User: What is the target, and where does the binder sit? These are the starting sequences.

Target: MAFERFGRIDVLINGATYGAGYGKLGTVAAMSDEDWFKGVDGAAGTAFRCIREVLPYFEQGGGGSIVNFASMYGSVSPDPRIYGDSGANNPVNYGAGKAAVIQLTKYCAGHLSDKNIRVNCVSPGPFPNPAVQTDGAFLGELSRKTMLGRPGRAEELVGPVLLLASPASSYMTGANIVVDGGWTAW

Starting nanobody: DVQLVESGGGSVQAGGSLRLSCAASGRISSLNLAAWFRQAPGKEREFVVAIITARGSTSYADSVKGRFTISVDNAKDTVYLQMNSLKPEDTAVYYCAAMRINLDNFDVRFYWGLGTQVTVSS

This is the structural model for those sequences.
Amino acid sequence: MAFERFGRIDVLINGATYGAGYGKLGTVAAMSDEDWFKGVDGAAGTAFRCIREVLPYFEQGGGGSIVNFASMYGSVSPDPRIYGDSGANNPVNYGAGKAAVIQLTKYCAGHLSDKNIRVNCVSPGPFPNPAVQTDGAFLGELSRKTMLGRPGRAEELVGPVLLLASPASSYMTGANIVVDGGWTAW
Amino acid sequence: DVQLVESGGGSVQAGGSLRLSCAASGRISSLNLAAWFRQAPGKEREFVVAIITARGSTSYADSVKGRFTISVDNAKDTVYLQMNSLKPEDTAVYYCAAMRINLDNFDVRFYWGLGTQVTVSS
């Protein structure tokens, strides 16, 4: 997936997540084993498979940089109170999958370092898509949870990704770069 | 997918100027970053300049500040690099790059052009 988007294969970015088990079906009590697996594997399994597939190319090219996308919810629980009475939630499998991405990052950093391959992740906080941006009450809840008092903008992820992808981060491997407006630092 | 095609490279004497163009196959405004990188023979690819397309904010490598200028023409979906006061050490293959971040699933796409050669002779 992600490695095919770079004409020269020395950077892999694993951002995409395949989820399952939304709404009432995403609760601890109601989530099926099938949806649990899809959500956890959709994050960590996808990243793992992409890393495995890129290895021959990075080894042939003399090294590389892998940037995984985790989440603040891989490190802290979603606060269910931010959803009010809407019936929405963050499903139980999401943070589990993203926590697995954080640990996968560390594992691969340690085991691929002798191949001149660095492996790091970014943990975004609230970066609402355009549809969510029309929900003023929810945006208010997200904003209140950050120290910066607002959600992040897509371009604010560019710097962290470029840092990790480039030689400017040559001494960074196994790191989790938090970009969450202070959400997890209280 | 976005394709990036560079043009405008060539040979020039020290002190001269060149303007590189990078044509994007899609809307340049849908990208979060446009940038130029360069790679001299035997060296690692290095950052030259970037622009955050939504806000027009730019960042230049120290080695090119005051001599190089990045710009974006949204109507033509093209990124330019104006290179003035060129030096022999500016000799490199110049690559256009772009990044798009899809917030629905954090799908991050990074695009590279194939590069254009710039040669600055003494």

Model: The target is an SDR family oxidoreductase from Paenibacillus. The site spans strand residues such as Ile13 and Phe69, a helical stretch including Ala154 to Leu162, and nearby loops. Numbering runs sequentially along each chain, not by an antibody scheme. All structures and binding changes here are computed, not measured. Each step mutates the nanobody and is compared with the reference, the best design so far.

User: If Asp107 to Trp, Arg109 to Trp and Phe110 to Val were made, would binding suffer?

Model: Yes, predicted binding would suffer badly, with no reliable placement on the target. Among these CDR3 residues, Phe110 lies against the target's Ile13 and Leu162, Asp107 grazes Ala16, and Arg109 has no lasting partner. Lost packing or added bulk could be responsible.

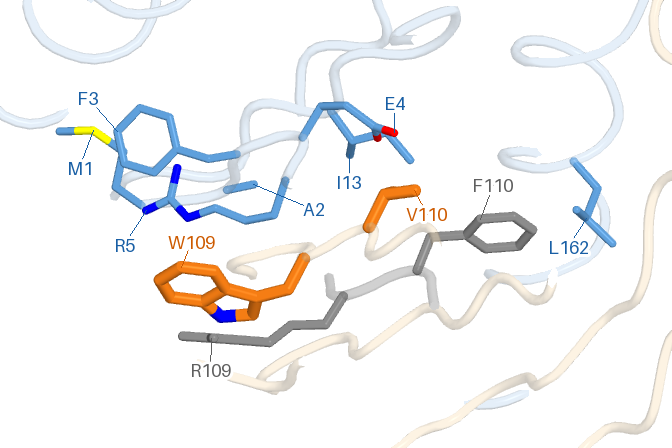
Phe110 to Val and Arg109 to Trp with target Ile13, Leu162 and Met1 to Arg5; old side chains are gray, new ones orange and target residues blue. Only one of the repeated predictions is pictured each time, with dashes for its possible hydrogen bonds; the description keeps to bonds found in a majority of the models.

User: Does Ala34 to Val with Phe106 to Trp improve binding, or is it a liability?

Model: It improves predicted binding and becomes the reference. Trp106 keeps phenylalanine's contacts with the target's Phe69, Pro124, Phe127 and Leu157, and adds a backbone-to-backbone hydrogen bond with Ala16, though binder Asp104 loses its bond to target Asn129. The larger ring may fill this hydrophobic patch better. Position 34 in CDR1 makes no steady contact either way, but could contribute indirectly.

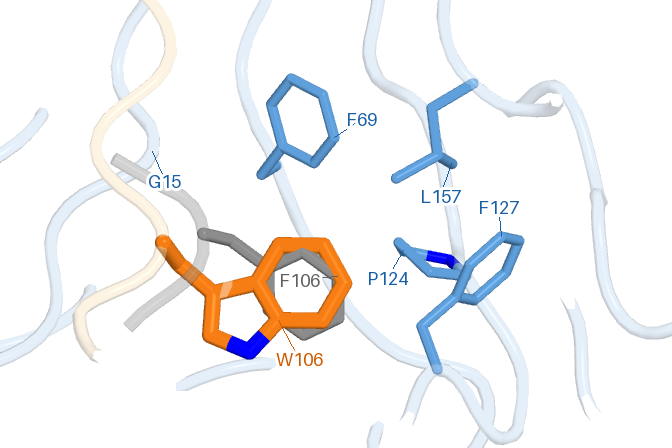
Phe106 to Trp with target Phe69, Pro124, Phe127 and Leu157.

User: Judge Asp104 to Glu, Trp106 to Arg and Phe110 to His: does binding drop?

Model: Yes, it is predicted to drop sharply, and no dependable complex emerges. Asp104 only brushes the target's Asn129 and Pro130, so the likelier cause is replacing two aromatics on hydrophobic surface with charged or polar groups.

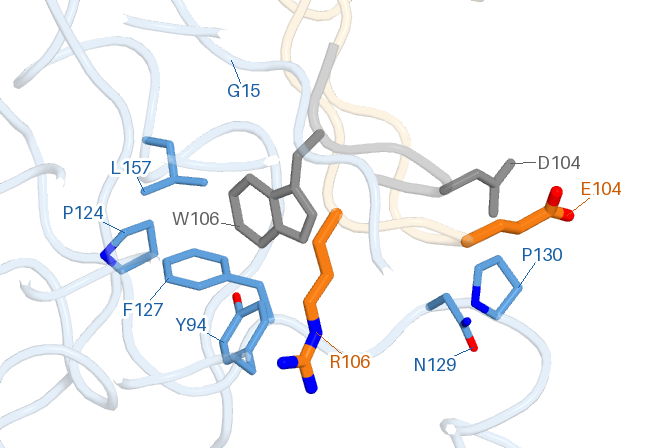
Trp106 to Arg and Asp104 to Glu with target Phe127, Asn129 and Leu157.

User: Does binding get worse or better with Trp106 to Leu?

Model: Much worse, by prediction. Leucine still reaches the target's Phe69 and Pro124, but loses Phe127, Leu157 and the Ala16 hydrogen bond. Binder Asp107 settles against Ala16, while Ile52 leaves target Val158. Hydrophobicity alone seems insufficient at 106 without a broad ring.

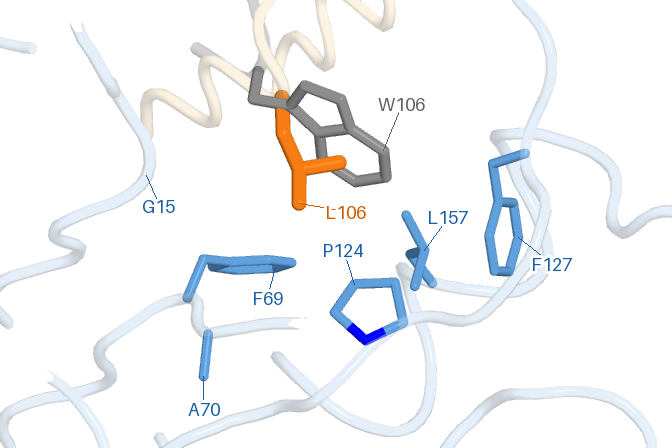
Trp106 to Leu with target Phe69, Pro124, Phe127 and Leu157.

User: Would binding suffer with Ile52 to Met and Met99 to Phe?

Model: No, it is expected to hold steady, so the reference stays. Position 52 in CDR2 still meets the target's Glu155 and Val158, and 99 in CDR3 still covers Val158, Val161 and Leu162. Binder Trp112 gains target Phe6 while Ile101 loses Ala154, perhaps an even trade.

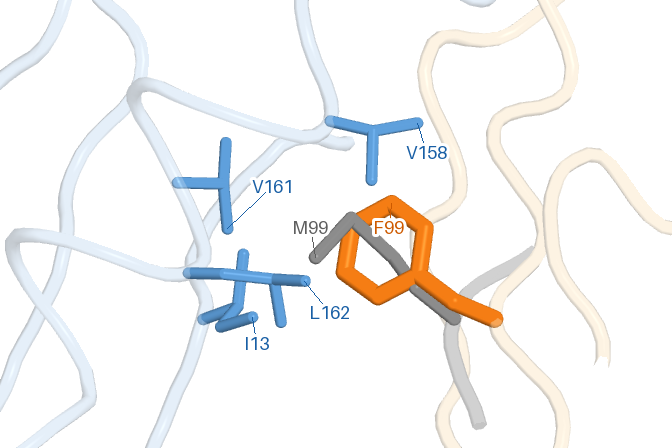
Met99 to Phe with target Val158, Val161 and Leu162.

User: Are Ile52 to Lys, Ala54 to Thr and Arg55 to His an improvement or a liability?

Model: Neither; they are predicted to be neutral and are not kept. Ile52's packing and Arg55's salt bridge to target Glu155 go, and all three new residues merely skim Glu155. Arg55 also sits near the target's Arg153, so relief from that repulsion may offset the losses.

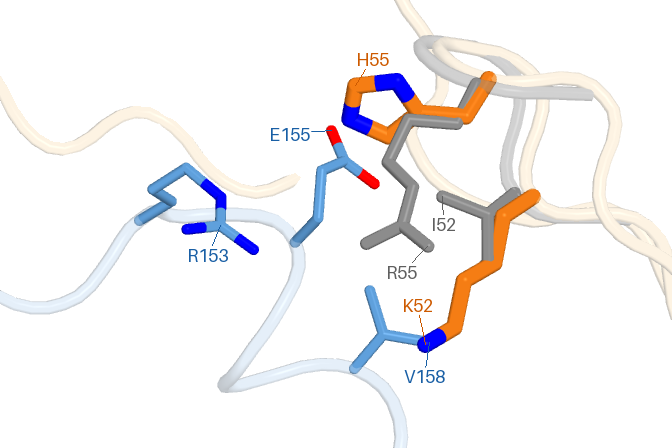
Arg55 to His and Ile52 to Lys with target Arg153, Glu155 and Val158.

User: Judge Ile52 to Trp, Asn105 to Phe and Trp106 to Leu: does binding drop?

Model: Yes, steeply in the prediction, leaving the binder's position uncertain. Leu106 is already costly alone. Large rings replacing Ile52 at the target's helix and Asn105, which lightly touches Ala16 and Thr17, evidently offer no rescue.

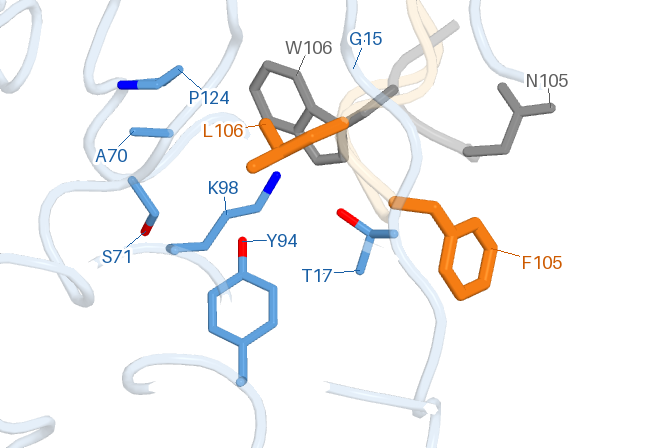
Trp106 to Leu and Asn105 to Phe with target Gly15, Thr17 and Pro124.

User: Is binding worse or better with Ile52 to Trp, Ile101 to Leu and Asp104 to Arg?

Model: Far worse, most likely, with no convincing modelled fit. Ile101 in CDR3 normally nestles against the target's Ala154 and Leu157. Its altered branching, the bulk at 52 or the charge reversal at 104 could each be responsible.

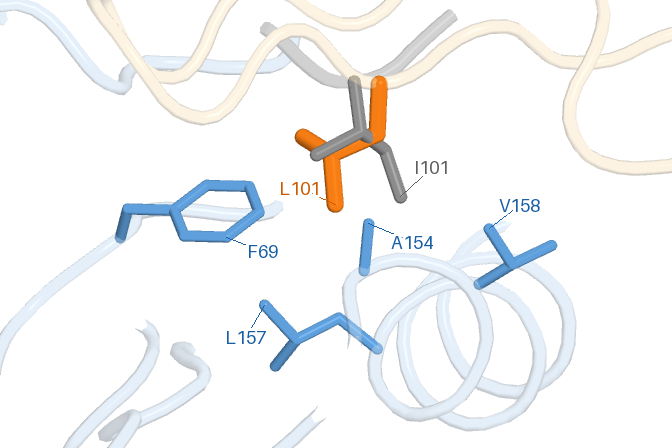
Ile101 to Leu with target Ala154, Leu157 and Val158.

User: If Arg55 to Lys and Ile101 to Tyr were made, would binding suffer?

Model: Yes, predicted binding would fall greatly, without a trustworthy complex. Lysine keeps the charge that pairs with target Glu155, so I suspect tyrosine is too large for the space beside Ala154 and Leu157, though it is not tested alone.

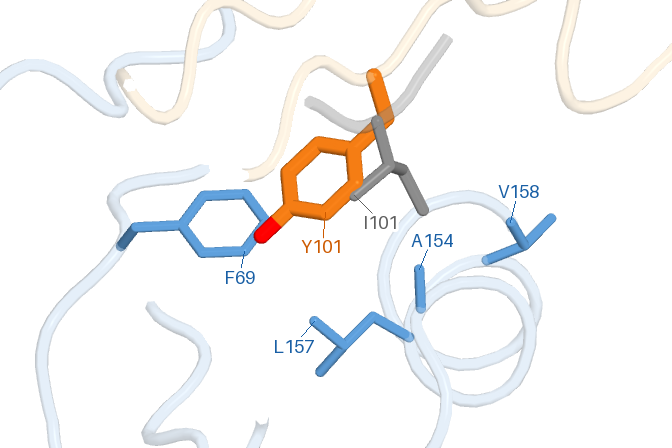
Ile101 to Tyr with target Ala154, Leu157 and Val158.

User: Does Phe110 to Leu help, or is it a liability?

Model: It helps predicted binding and joins the reference. Leucine keeps the target's Ile13 but gives up Leu162, while binder Tyr95 gains target Phe6. The smaller side chain may let the framework settle differently; its own contacts do not explain the gain.

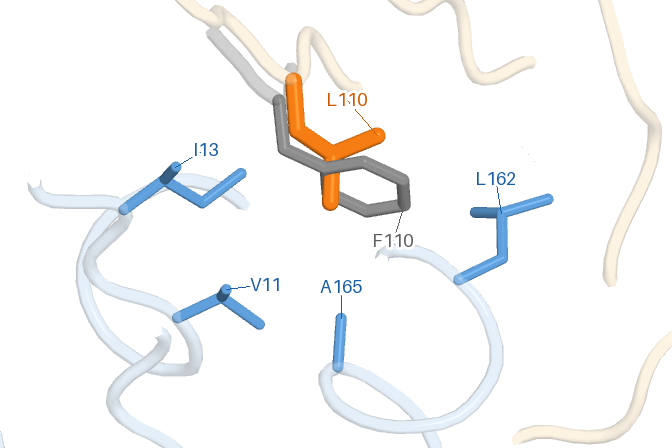
Phe110 to Leu with target Val11, Ile13, Leu162 and Ala165.

User: Judge Arg55 to Thr, Leu103 to Ile and Leu110 to Phe: does binding drop?

Model: Yes, it is computed to drop. Thr55 cannot form the salt bridge to target Glu155, and Ile103 in CDR3 holds Phe127 and Ala154 but loses Asn129. Phe110 regains Leu162, and binder Asp104 bonds to Asn129 again, but framework contacts with target Phe6 and Pro167 vanish. Undoing the previous gain may account for part of this.

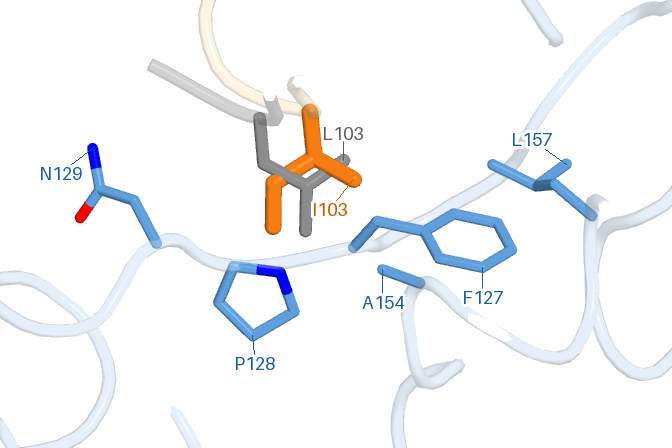
Leu103 to Ile with target Phe127, Asn129 and Ala154.

User: Does binding get worse or better with Val34 to Ala and Trp106 to Phe?

Model: Worse, most likely. Ala34 remains out of steady contact, and Phe106 keeps the same hydrophobic partners. The backbone bond to target Ala16 disappears as Asp104's bond to Asn129 returns. This reversal supports the Val34 and Trp106 pair without separating them.

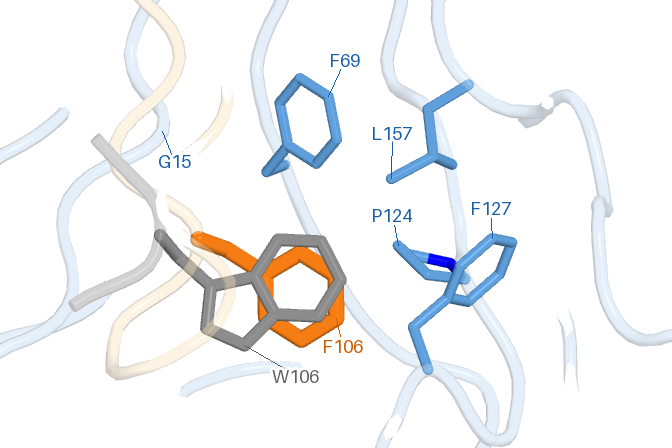
Trp106 to Phe with target Phe69, Pro124, Phe127 and Leu157.

User: Would binding suffer with Leu33 to Arg?

Model: Yes, severely by prediction, and no reliable arrangement is found. Leu33 in CDR1 rests on the target's Val158 and Leu162, a nonpolar surface where burying a long, charged side chain is probably costly.

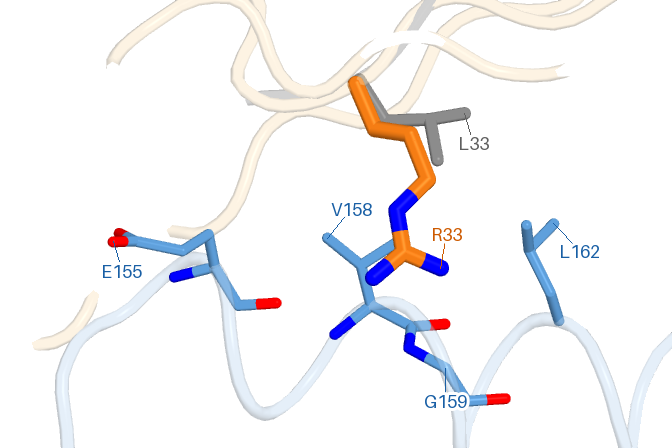
Leu33 to Arg, laid onto the earlier design's pose, with target Val158 and Leu162.

User: Is Leu33 to Arg with Asp104 to Glu an improvement or a liability?

Model: A large predicted liability, again with no settled placement. Arg33 alone does as much, so this says little about lengthening the acid beside the target's Asn129 and Pro130.

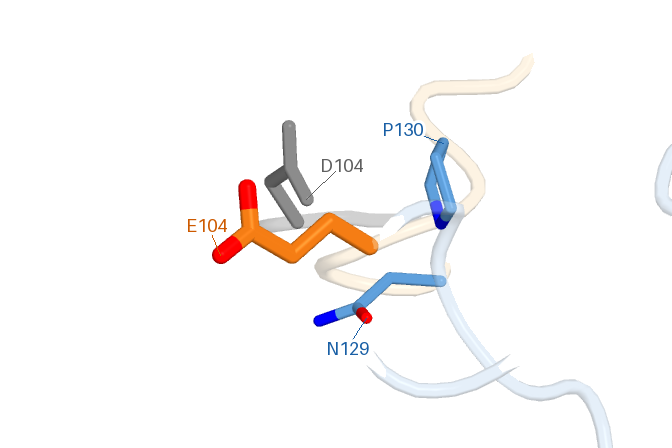
Asp104 to Glu, laid onto the earlier design's pose, with target Asn129 and Pro130.

User: Judge Ala54 to Lys: does binding drop?

Model: No, predicted binding holds steady, and the reference is unchanged. Neither residue makes lasting contact with the target, so the charge probably stays in solvent.

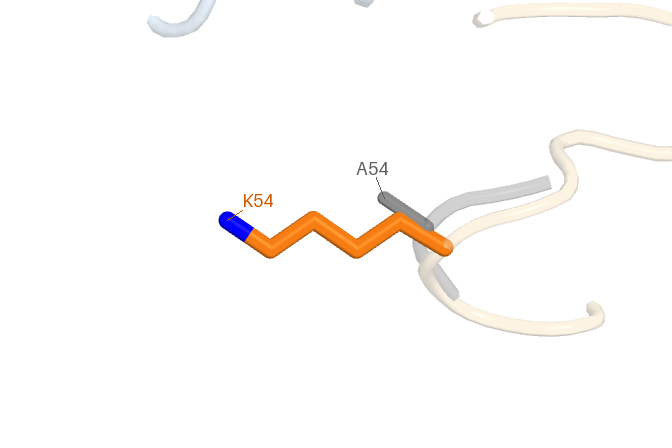
Ala54 to Lys, with no target residue close enough to be drawn.

User: Is binding worse or better with Ala54 to Lys, Met99 to Ile and Leu110 to Phe?

Model: Better, most likely, and all three enter the reference. Lys54 stays clear, and Ile99 keeps the target's Val158, Val161 and Leu162. Phe110 now reaches Val11, Leu162 and Ala165 as well as Ile13. Binder Phe37 gains target Ser166, and Trp112 hydrogen-bonds to Asp10. Since leucine earlier beats phenylalanine at 110, compact Ile99 may be making room for the ring, though no variant isolates this.

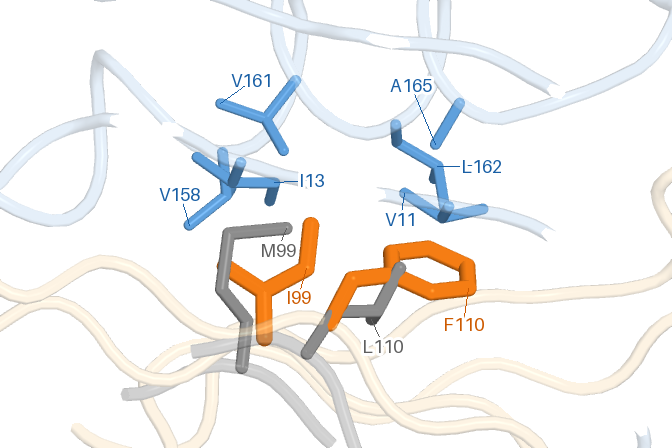
Leu110 to Phe and Met99 to Ile with target Val11, Ile13, Val161 and Leu162.

User: If Ile99 to Phe were made, would binding suffer?

Model: Yes, predicted binding would suffer greatly. Phe99 loses target Val161, and binder Leu33, Phe37 and Ile101 lose Leu162, Ser166 and Ala154 respectively. Phenylalanine is tolerated earlier as a replacement for methionine, alongside Met52, but here it may disturb the closer fit around isoleucine.

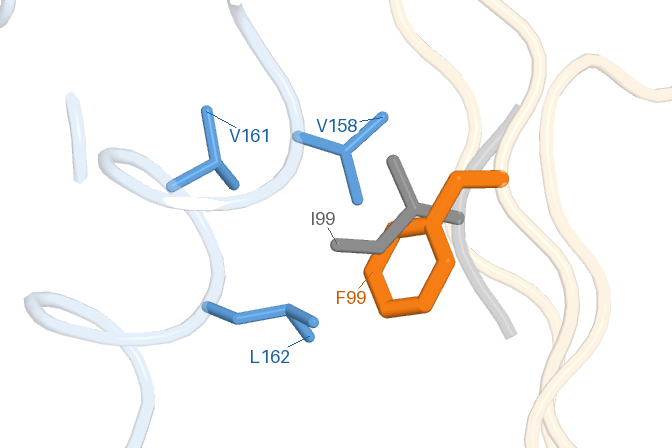
Ile99 to Phe with target Val158, Val161 and Leu162.

User: Which design is best overall?

Model: The one carrying Ala34 to Val, Ala54 to Lys, Met99 to Ile and Phe106 to Trp, with Phe110 restored. Its predicted binding is far better than the start's, and its modelled interface is confident.

Final nanobody: DVQLVESGGGSVQAGGSLRLSCAASGRISSLNLVAWFRQAPGKEREFVVAIITKRGSTSYADSVKGRFTISVDNAKDTVYLQMNSLKPEDTAVYYCAAIRINLDNWDVRFYWGLGTQVTVSS

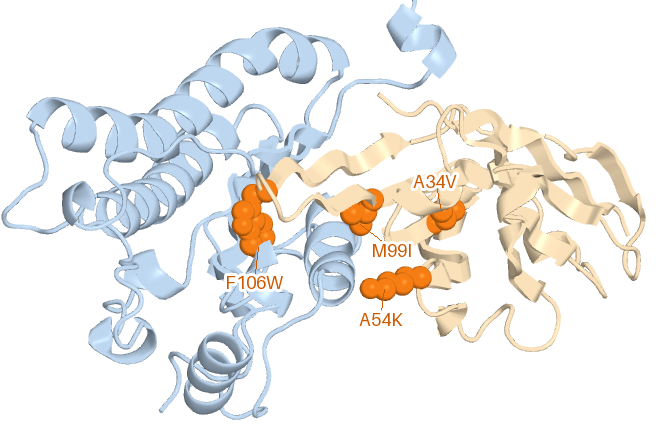
The final complex, with the target pale blue, the binder pale orange and side chains that differ from the start as orange spheres.

User: What does this target want from a binder?

Model: The predictions favor well-fitted hydrophobic side chains, mostly on CDR3. Binder position 106 needs a large aromatic against the target's Phe69, Pro124, Phe127 and Leu157, preferably tryptophan, tested together with Val34. Leu33 and Ile99 cover the helix around Val158 and Leu162. Position 110 suits leucine alongside Met99, and phenylalanine in the Ile99 design. The binder's Ile101, Leu103 and Val108 complete the packing, though none is varied alone. CDR2 looks more forgiving: 54 accepts lysine, and Arg55's salt bridge can be lost without clear cost in one combination.

The predictions argue against arginine at 33, leucine at 106 and phenylalanine in place of Ile99. Less certainly, since these come only in combinations, avoid charge at 106, small or polar residues at 110, and bulky rings at 52 or 101.